Biochemist: One isoleucine in a loop of our target, a GntR family transcriptional regulator from Bacillota, meets leucine, phenylalanine and arginine side chains from the starting minibinder.

The target: MFELDVRSRRPIYEQLVDKIKESIISQILKPDEKLPSVRMLSKELTINPNTIQKAYSELERQGYIYSIPGKGNFVAPIDLMPNQQKLKEIKLQLTHLLAEAIYLGLTKKELNEWFDEAKRKTEGGQIDDQSSTSQ

The starting binder: DDEDAQELLLRLLQADDPADARRYYRRFQRRQRQRGGGDPEFAAWVERVFRRLLRFLRRRRRRARRARRRRRRR

Predicted starting complex, target first:
Amino acid sequence: MFELDVRSRRPIYEQLVDKIKESIISQILKPDEKLPSVRMLSKELTINPNTIQKAYSELERQGYIYSIPGKGNFVAPIDLMPNQQKLKEIKLQLTHLLAEAIYLGLTKKELNEWFDEAKRKTEGGQIDDQSSTSQ
Amino acid sequence: DDEDAQELLLRLLQADDPADARRYYRRFQRRQRQRGGGDPEFAAWVERVFRRLLRFLRRRRRRARRARRRRRRR
């Protein structure tokens, strides 16, 4: 079990962004659901409000949340995300990572296993995709 | 502050099995009681996140067990 990431090497801002994003992708945080306010999280977690504001701003820039002035921050609806442009940006980043992984020995079989793992994280194990792929 | 609220929340969100999720949630509840209960809206939000996370992790574990059983049969 991984412990003590808070002390290791990654800023709390990055960890908050990653975990909130993962929770949205996994539908643990649901579309249009209100997130705790910056002030509430700062008080309850004893975290500098600028750190939380930075995390929320980054999530909004990426399209995972939206803000309504005077009302707060909310999980973005899936149908309002700029899917095509976001996927294009993700494709560019992913292609770079895959090229490096292939250079280091990643096989297509392993890549398929990675895809299945990512799929499970988004659906909570609901999807019954049992297809074996060896290509 | 080895058990501060930010660390416990991050560990809860990072939990990859139901036992860890329950452990960190209960530690979070204990810490919040020691601080005078905290904000009820925040506590309700954390509880919703915990319950949804617990359900998600249990479903993922069931799916992983079924996948292993299918490989052994083949």

Structural biologist: That is the target's Ile28. Residues we don't assign to the target belong to the binder. None of these binders has been made or tested; all structures and binding effects are computed.

Biochemist: Is Gln32→Leu + Leu53→Lys + Arg68→Leu likely to hurt the interaction? Gln32 hydrogen-bonds to target Glu44, Leu53 lies against target Ile28, and Arg68 has no lasting contact.

Structural biologist: No, it is predicted to help, so this becomes the parent sequence. Leu32 only grazes target Glu44, Lys53 still meets target Ile28, and Leu68 stays free. These contacts don't explain the gain.

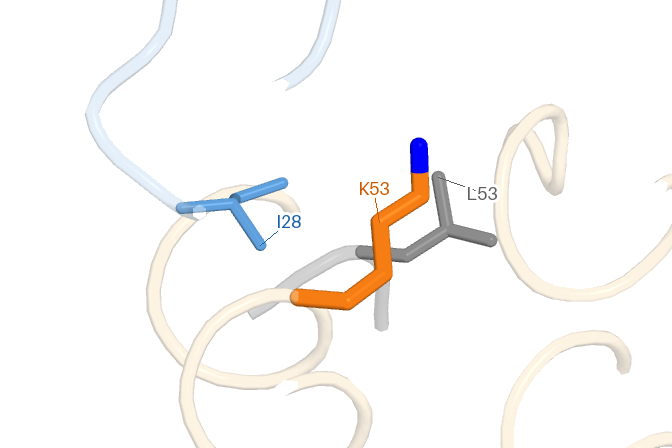
Leu53→Lys beside target Ile28, with the old side chain gray, the new orange and target residues blue. These views use one predicted model apiece and draw its polar contacts as dashes; the text follows the consensus of the predictions, so the two can differ.

Biochemist: Leu9 touches target Leu45, Phe56 touches target Ser26 and Ile28, and Leu68 is free. With Leu9→Arg + Phe56→Trp + Leu68→Phe, does the binder hold on differently?

Structural biologist: Yes, its predicted hold is far weaker, and no reliable pose emerges. A charge against leucine or an oversized ring could be responsible.

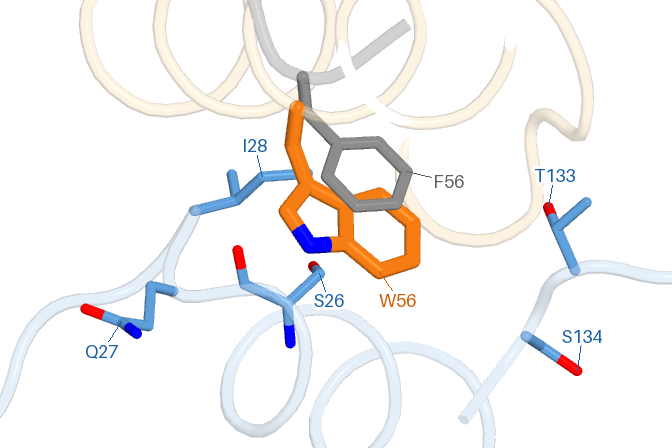
Phe56→Trp overlaid on the parent's pose, near target Ser26, Gln27 and Ile28.

Biochemist: What does Leu10→Asn do to binding? Leu10 rests against target Gln15 and Lys19.

Structural biologist: It weakens predicted binding. Asn10 hardly reaches either, and Phe56 loses target Ile28. The carbon stretches of those long target side chains probably suit a nonpolar partner better than a short amide.

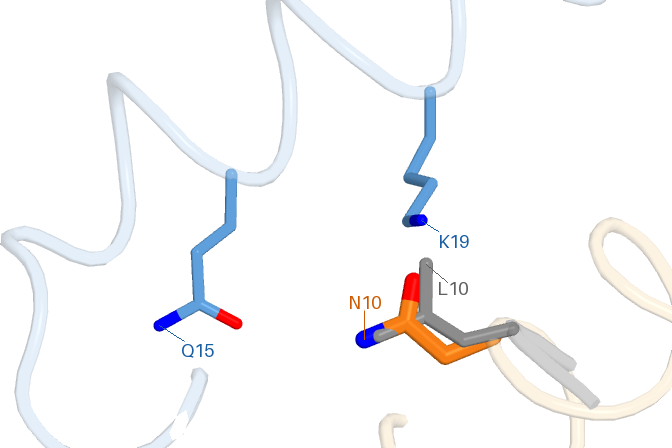
Leu10→Asn beside target Gln15 and Lys19.

Biochemist: Would Lys53→Arg, at the contact with target Ile28, hurt?

Structural biologist: Yes, the prediction is worse. Arginine keeps both the charge and the contact, so the cause is unclear; its broader tip may fit less comfortably.

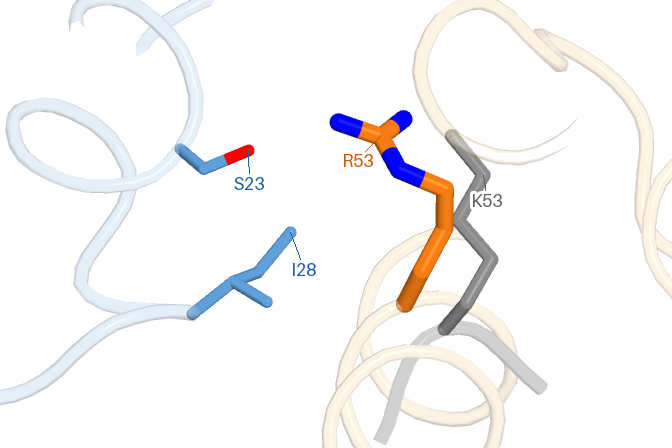
Lys53→Arg near target Ser23 and Ile28.

Biochemist: Glu41 leans on target Met40. If we swap in Glu41→Asp, does the hold differ?

Structural biologist: Not really; it is predicted to be about the same, and the parent sequence stays. The shorter aspartate scarcely reaches the methionine, suggesting that contact contributes little.

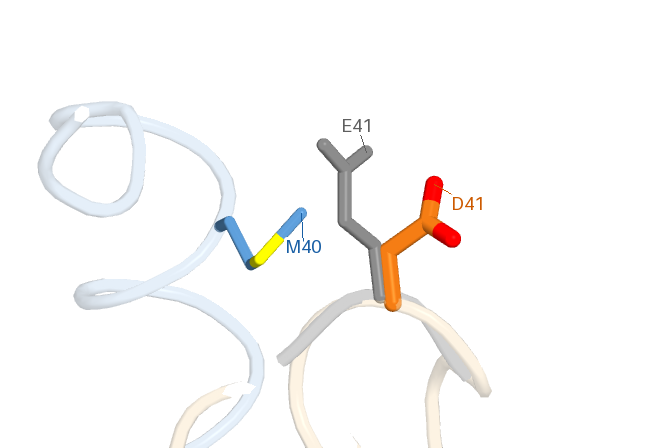
Glu41→Asp beside target Met40.

Biochemist: What does Arg35→Ile + Asp39→Gly + Phe42→Leu + Phe56→Gln do? Arg35 hydrogen-bonds to the backbone of target Lys43 and Glu44, and Asp39 makes a backbone bond with that glutamate. Phe42 spans target Pro36, Met40, Leu41, Glu44 and Leu45; Phe56 covers target Ser26 and Ile28.

Structural biologist: It greatly weakens predicted binding. The pose shifts, Ile35 loses the hydrogen bonds, Leu42 misses both target leucines, and Leu9 leaves target Leu45. Gly39 keeps its bond and Gln56 bonds to the backbone of target Ser26 and Gly124, apparently too little compensation.

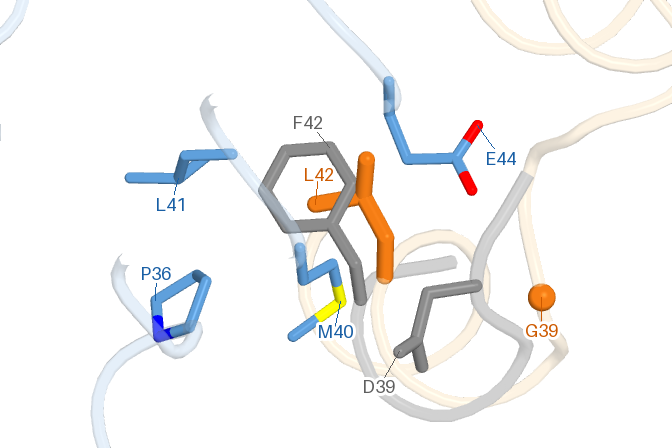
Phe42→Leu + Asp39→Gly near target Pro36, Met40, Leu41 and Glu44.

Biochemist: Is Gly38→Tyr + Glu41→Ser + Phe42→Tyr + Trp45→Val likely to hurt? Gly38 skims target Glu44, Glu41 touches target Met40, Phe42 covers that same patch, and Trp45 lies on target Leu29 and Pro36.

Structural biologist: Yes, the prediction is far worse, with no trustworthy pose. Valine cannot cover what tryptophan does, and a hydroxyl at 42 may suit the nonpolar patch poorly, but neither is isolated.

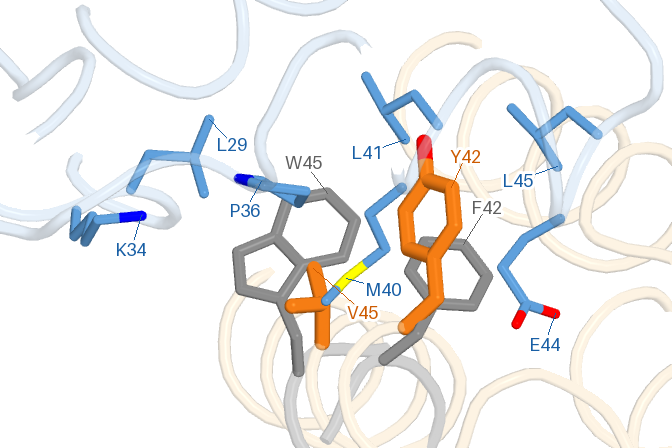
Phe42→Tyr + Trp45→Val overlaid on the parent's pose, near target Leu29, Pro36, Met40 and Leu41.

Biochemist: Does Asp2→Ser + Leu9→Glu + Leu10→Ile + Phe28→Tyr alter the hold? Asp2 brushes target Thr46, Leu9 meets target Leu45, Phe28 just reaches it, and Leu10 touches target Gln15 and Lys19.

Structural biologist: Yes, the modelled hold is much weaker. The binder shifts: Ile10 moves to target Met1, Phe2 and Glu3, the other three lack stable contacts, and Phe42 loses target Leu45. A charge at 9 is again suspect, though not varied alone.

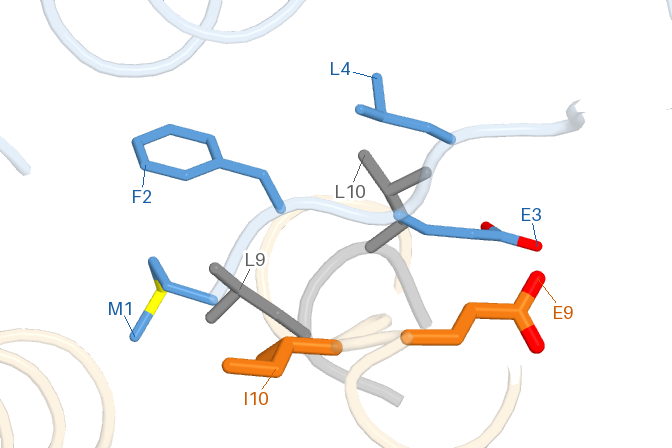
Leu10→Ile + Leu9→Glu with target Met1, Phe2, Glu3 and Leu4.

Biochemist: What does Leu9→Phe do at the contact with target Leu45?

Structural biologist: It strengthens predicted binding and joins the parent sequence. Phe9 keeps that contact, Phe28 now packs there too, and Gln6 gains target Ile12. The larger nonpolar side chain probably fills out the cluster around the leucine.

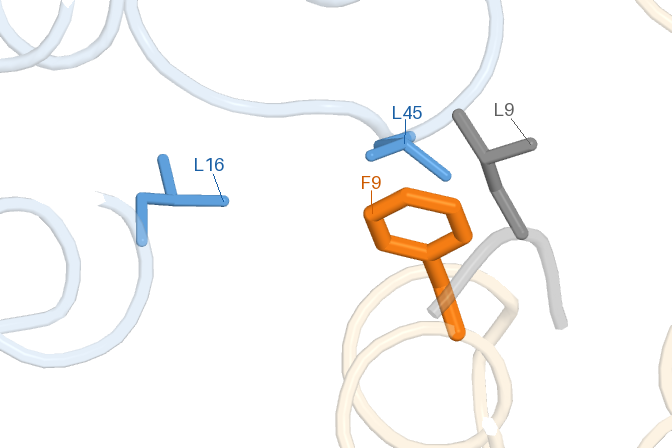
Leu9→Phe near target Leu16 and Leu45.

Biochemist: Would Phe56→Tyr hurt? Phe56 now touches target Ser26, Ile28, Thr122, Gly124 and Gly125.

Structural biologist: No, the predicted interaction stays about the same, so we keep phenylalanine. Tyr56 retains much of the packing and hydrogen-bonds to the backbone of target Lys121, while Arg59 loses target Gly124. Gain and loss may cancel.

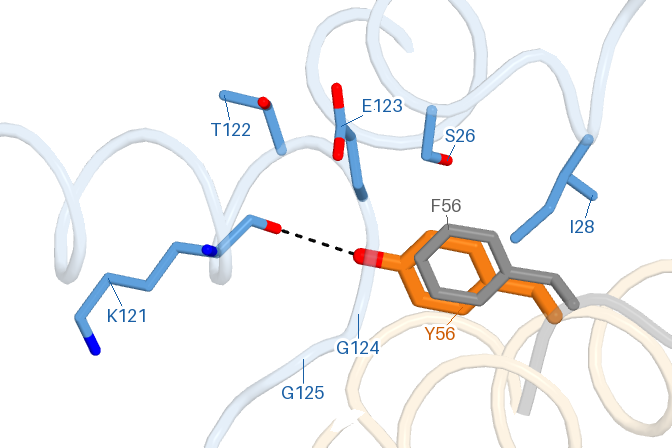
Phe56→Tyr among target Ser26, Ile28 and Lys121 through Gly125.

Biochemist: Does Arg35→Gln + Glu41→Asp + Arg52→Asp + Phe56→Met affect the hold? Arg35 bonds to target Glu44 and Thr46, and Glu41 touches target Met40. Arg52 lies along target Ile28 and Lys30, bonding to the former's backbone and salt-bridging target Glu33. Phe56 sits as before.

Structural biologist: Yes, the predicted hold loosens. Gln35 loses its bonds, Asp41 disengages, and Met56 keeps only target Ile28 and Gly124. Asp52 turns a like-charge encounter with target Lys30 into a salt bridge, but gives up arginine's other contacts, plausibly a poor trade.

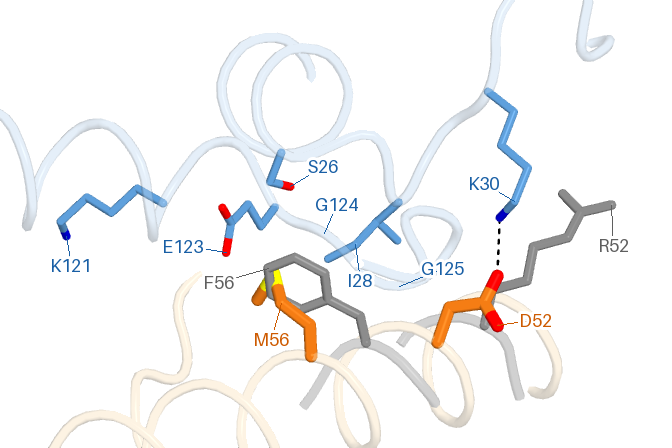
Phe56→Met + Arg52→Asp near target Ser26, Ile28, Lys30 and Gly124.

Biochemist: What does Ala5→Glu + Phe28→Leu + Arg55→Glu do? Ala5 and Phe28 touch target Leu45; Arg55 grazes target Gly124.

Structural biologist: Nothing notable; predicted binding holds steady and the parent sequence stands. Glu5 adds a hydrogen bond to target Thr46, Leu28 pulls back from target Leu45, and Glu55 remains marginal. These may be offsetting effects at the rim.

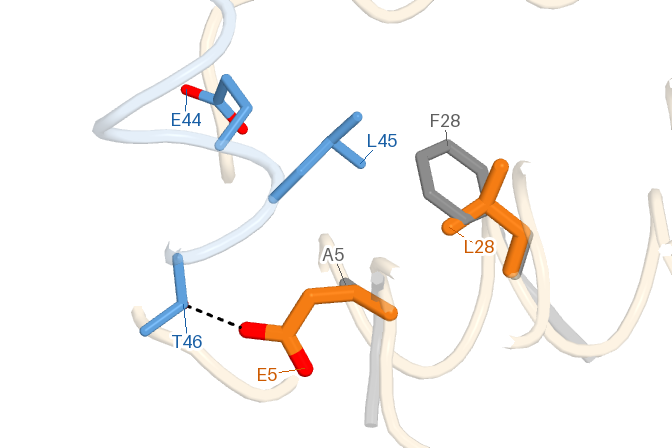
Ala5→Glu + Phe28→Leu near target Glu44, Leu45 and Thr46.

Biochemist: Is Ala5→Asp + Gln6→Ala + Gln14→Ala + Gly38→Pro likely to hurt? Ala5 meets target Leu45, Gln6 target Ile12 and Ile47, and Gln14 target Lys19, while Gly38 skims target Glu44.

Structural biologist: No, it is predicted to help, and all four enter the parent sequence. Their partners persist, except that Ala6 misses target Ile12. Leu10 gains target Lys19 and Phe42 loses target Leu45. Contacts explain little here; alanine might steady the helix, or proline the loop.

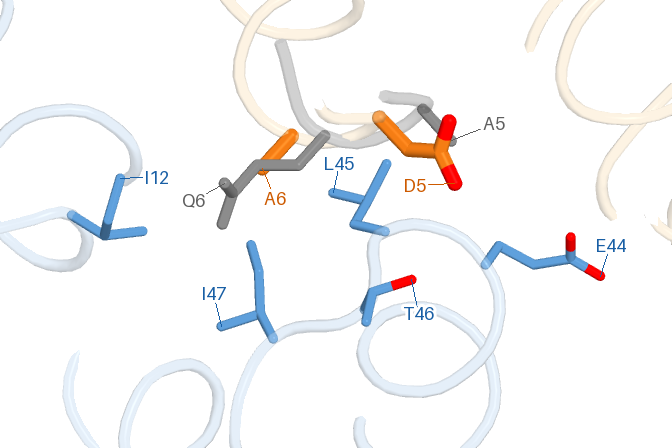
Gln6→Ala + Ala5→Asp near target Ile12, Leu45, Thr46 and Ile47.

Biochemist: If we swap in Leu13→Asp + Asp39→Phe + Arg48→His, does the hold differ? Leu13 rests on target Lys19, Asp39 has its backbone bond with target Glu44, and Arg48 salt-bridges target Glu33.

Structural biologist: Yes, it is predicted to be far weaker, without a dependable pose. Aspartate removes nonpolar surface, and the shorter, mostly neutral histidine is unlikely to replace the salt bridge, but the cause remains uncertain.

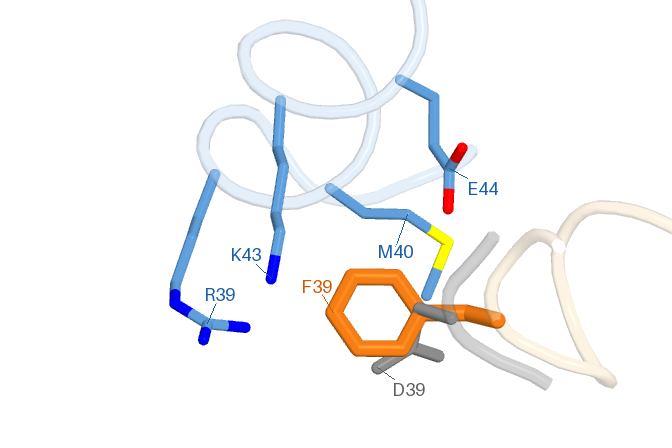
Asp39→Phe near target Arg39, Met40, Lys43 and Glu44.

Biochemist: What does Phe42→Leu + Val49→Phe + Arg52→Leu + Phe56→His do? Phe42 covers target Pro36, Met40, Leu41 and Glu44, and Val49 brushes target Ile28 and Leu29. Arg52 engages target Ile28, Lys30 and Glu33; Phe56 spans target Ser26, Ile28, Lys121, Thr122 and Gly124.

Structural biologist: It weakens predicted binding. Phe49 packs against target Ser23, Ile28 and Leu29, but Leu42 misses target Leu41, Leu52 loses the polar bonds, and His56 keeps only target Ser26 and Ile28. Those losses probably outweigh the new packing.

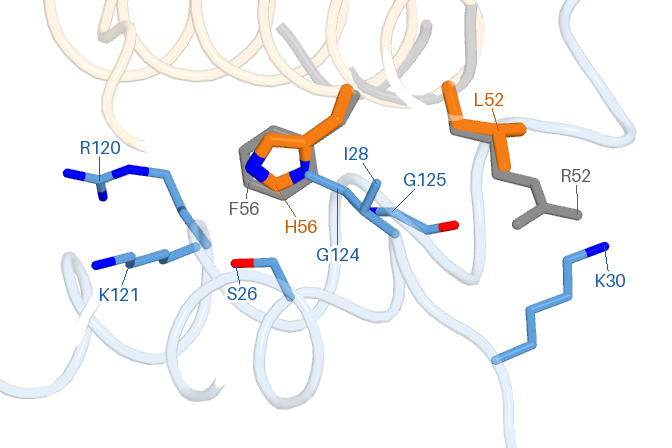
Phe56→His + Arg52→Leu near target Ser26, Ile28, Lys30 and Lys121.

Biochemist: Would Phe56→Tyr + Arg66→Ala + Arg74→Gln hurt? Phe56 has those same partners, and neither arginine has a lasting one.

Structural biologist: No, the prediction is about level, so the parent sequence remains. Tyr56 again bonds to the backbone of target Lys121, while Ala66 and Gln74 stay free, consistent with a tail contributing little.

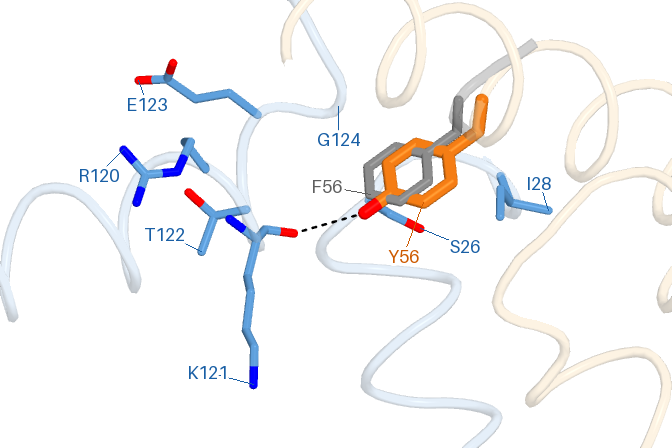
Phe56→Tyr among target Ser26, Ile28, Lys121 and Gly124.

Biochemist: Which design is best overall?

Structural biologist: The one carrying Ala5→Asp + Gln6→Ala + Leu9→Phe + Gln14→Ala + Gln32→Leu + Gly38→Pro + Leu53→Lys + Arg68→Leu. It is predicted to bind far better than the start, with a confidently modelled interface.

Its sequence: DDEDDAELFLRLLAADDPADARRYYRRFQRRLRQRGGPDPEFAAWVERVFRRKLRFLRRRRRRARRALRRRRRR

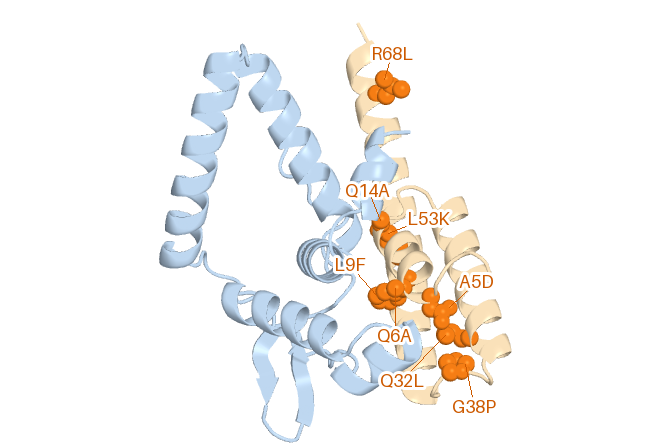
The final complex, target pale blue and binder pale orange, with side chains differing from the start as orange spheres.

Biochemist: So what does this target want from a binder?

Structural biologist: The predictions favor nonpolar packing edged with polar bonds. Single changes support phenylalanine over leucine at 9, against target Leu45; leucine over asparagine at 10, along target Gln15 and Lys19; and lysine over arginine at 53, beside target Ile28. At 56, phenylalanine and tyrosine serve about equally.

Less directly, grouped changes favor keeping Leu13 on target Lys19, Phe42 and Trp45 around target Pro36, Arg35 at target Glu44, and Arg48 and Arg52 at target Glu33. Avoid charges at 9 and 13, and shrinking those aromatics or arginines, although each appears only alongside other changes. Position 41 and the tail look more forgiving.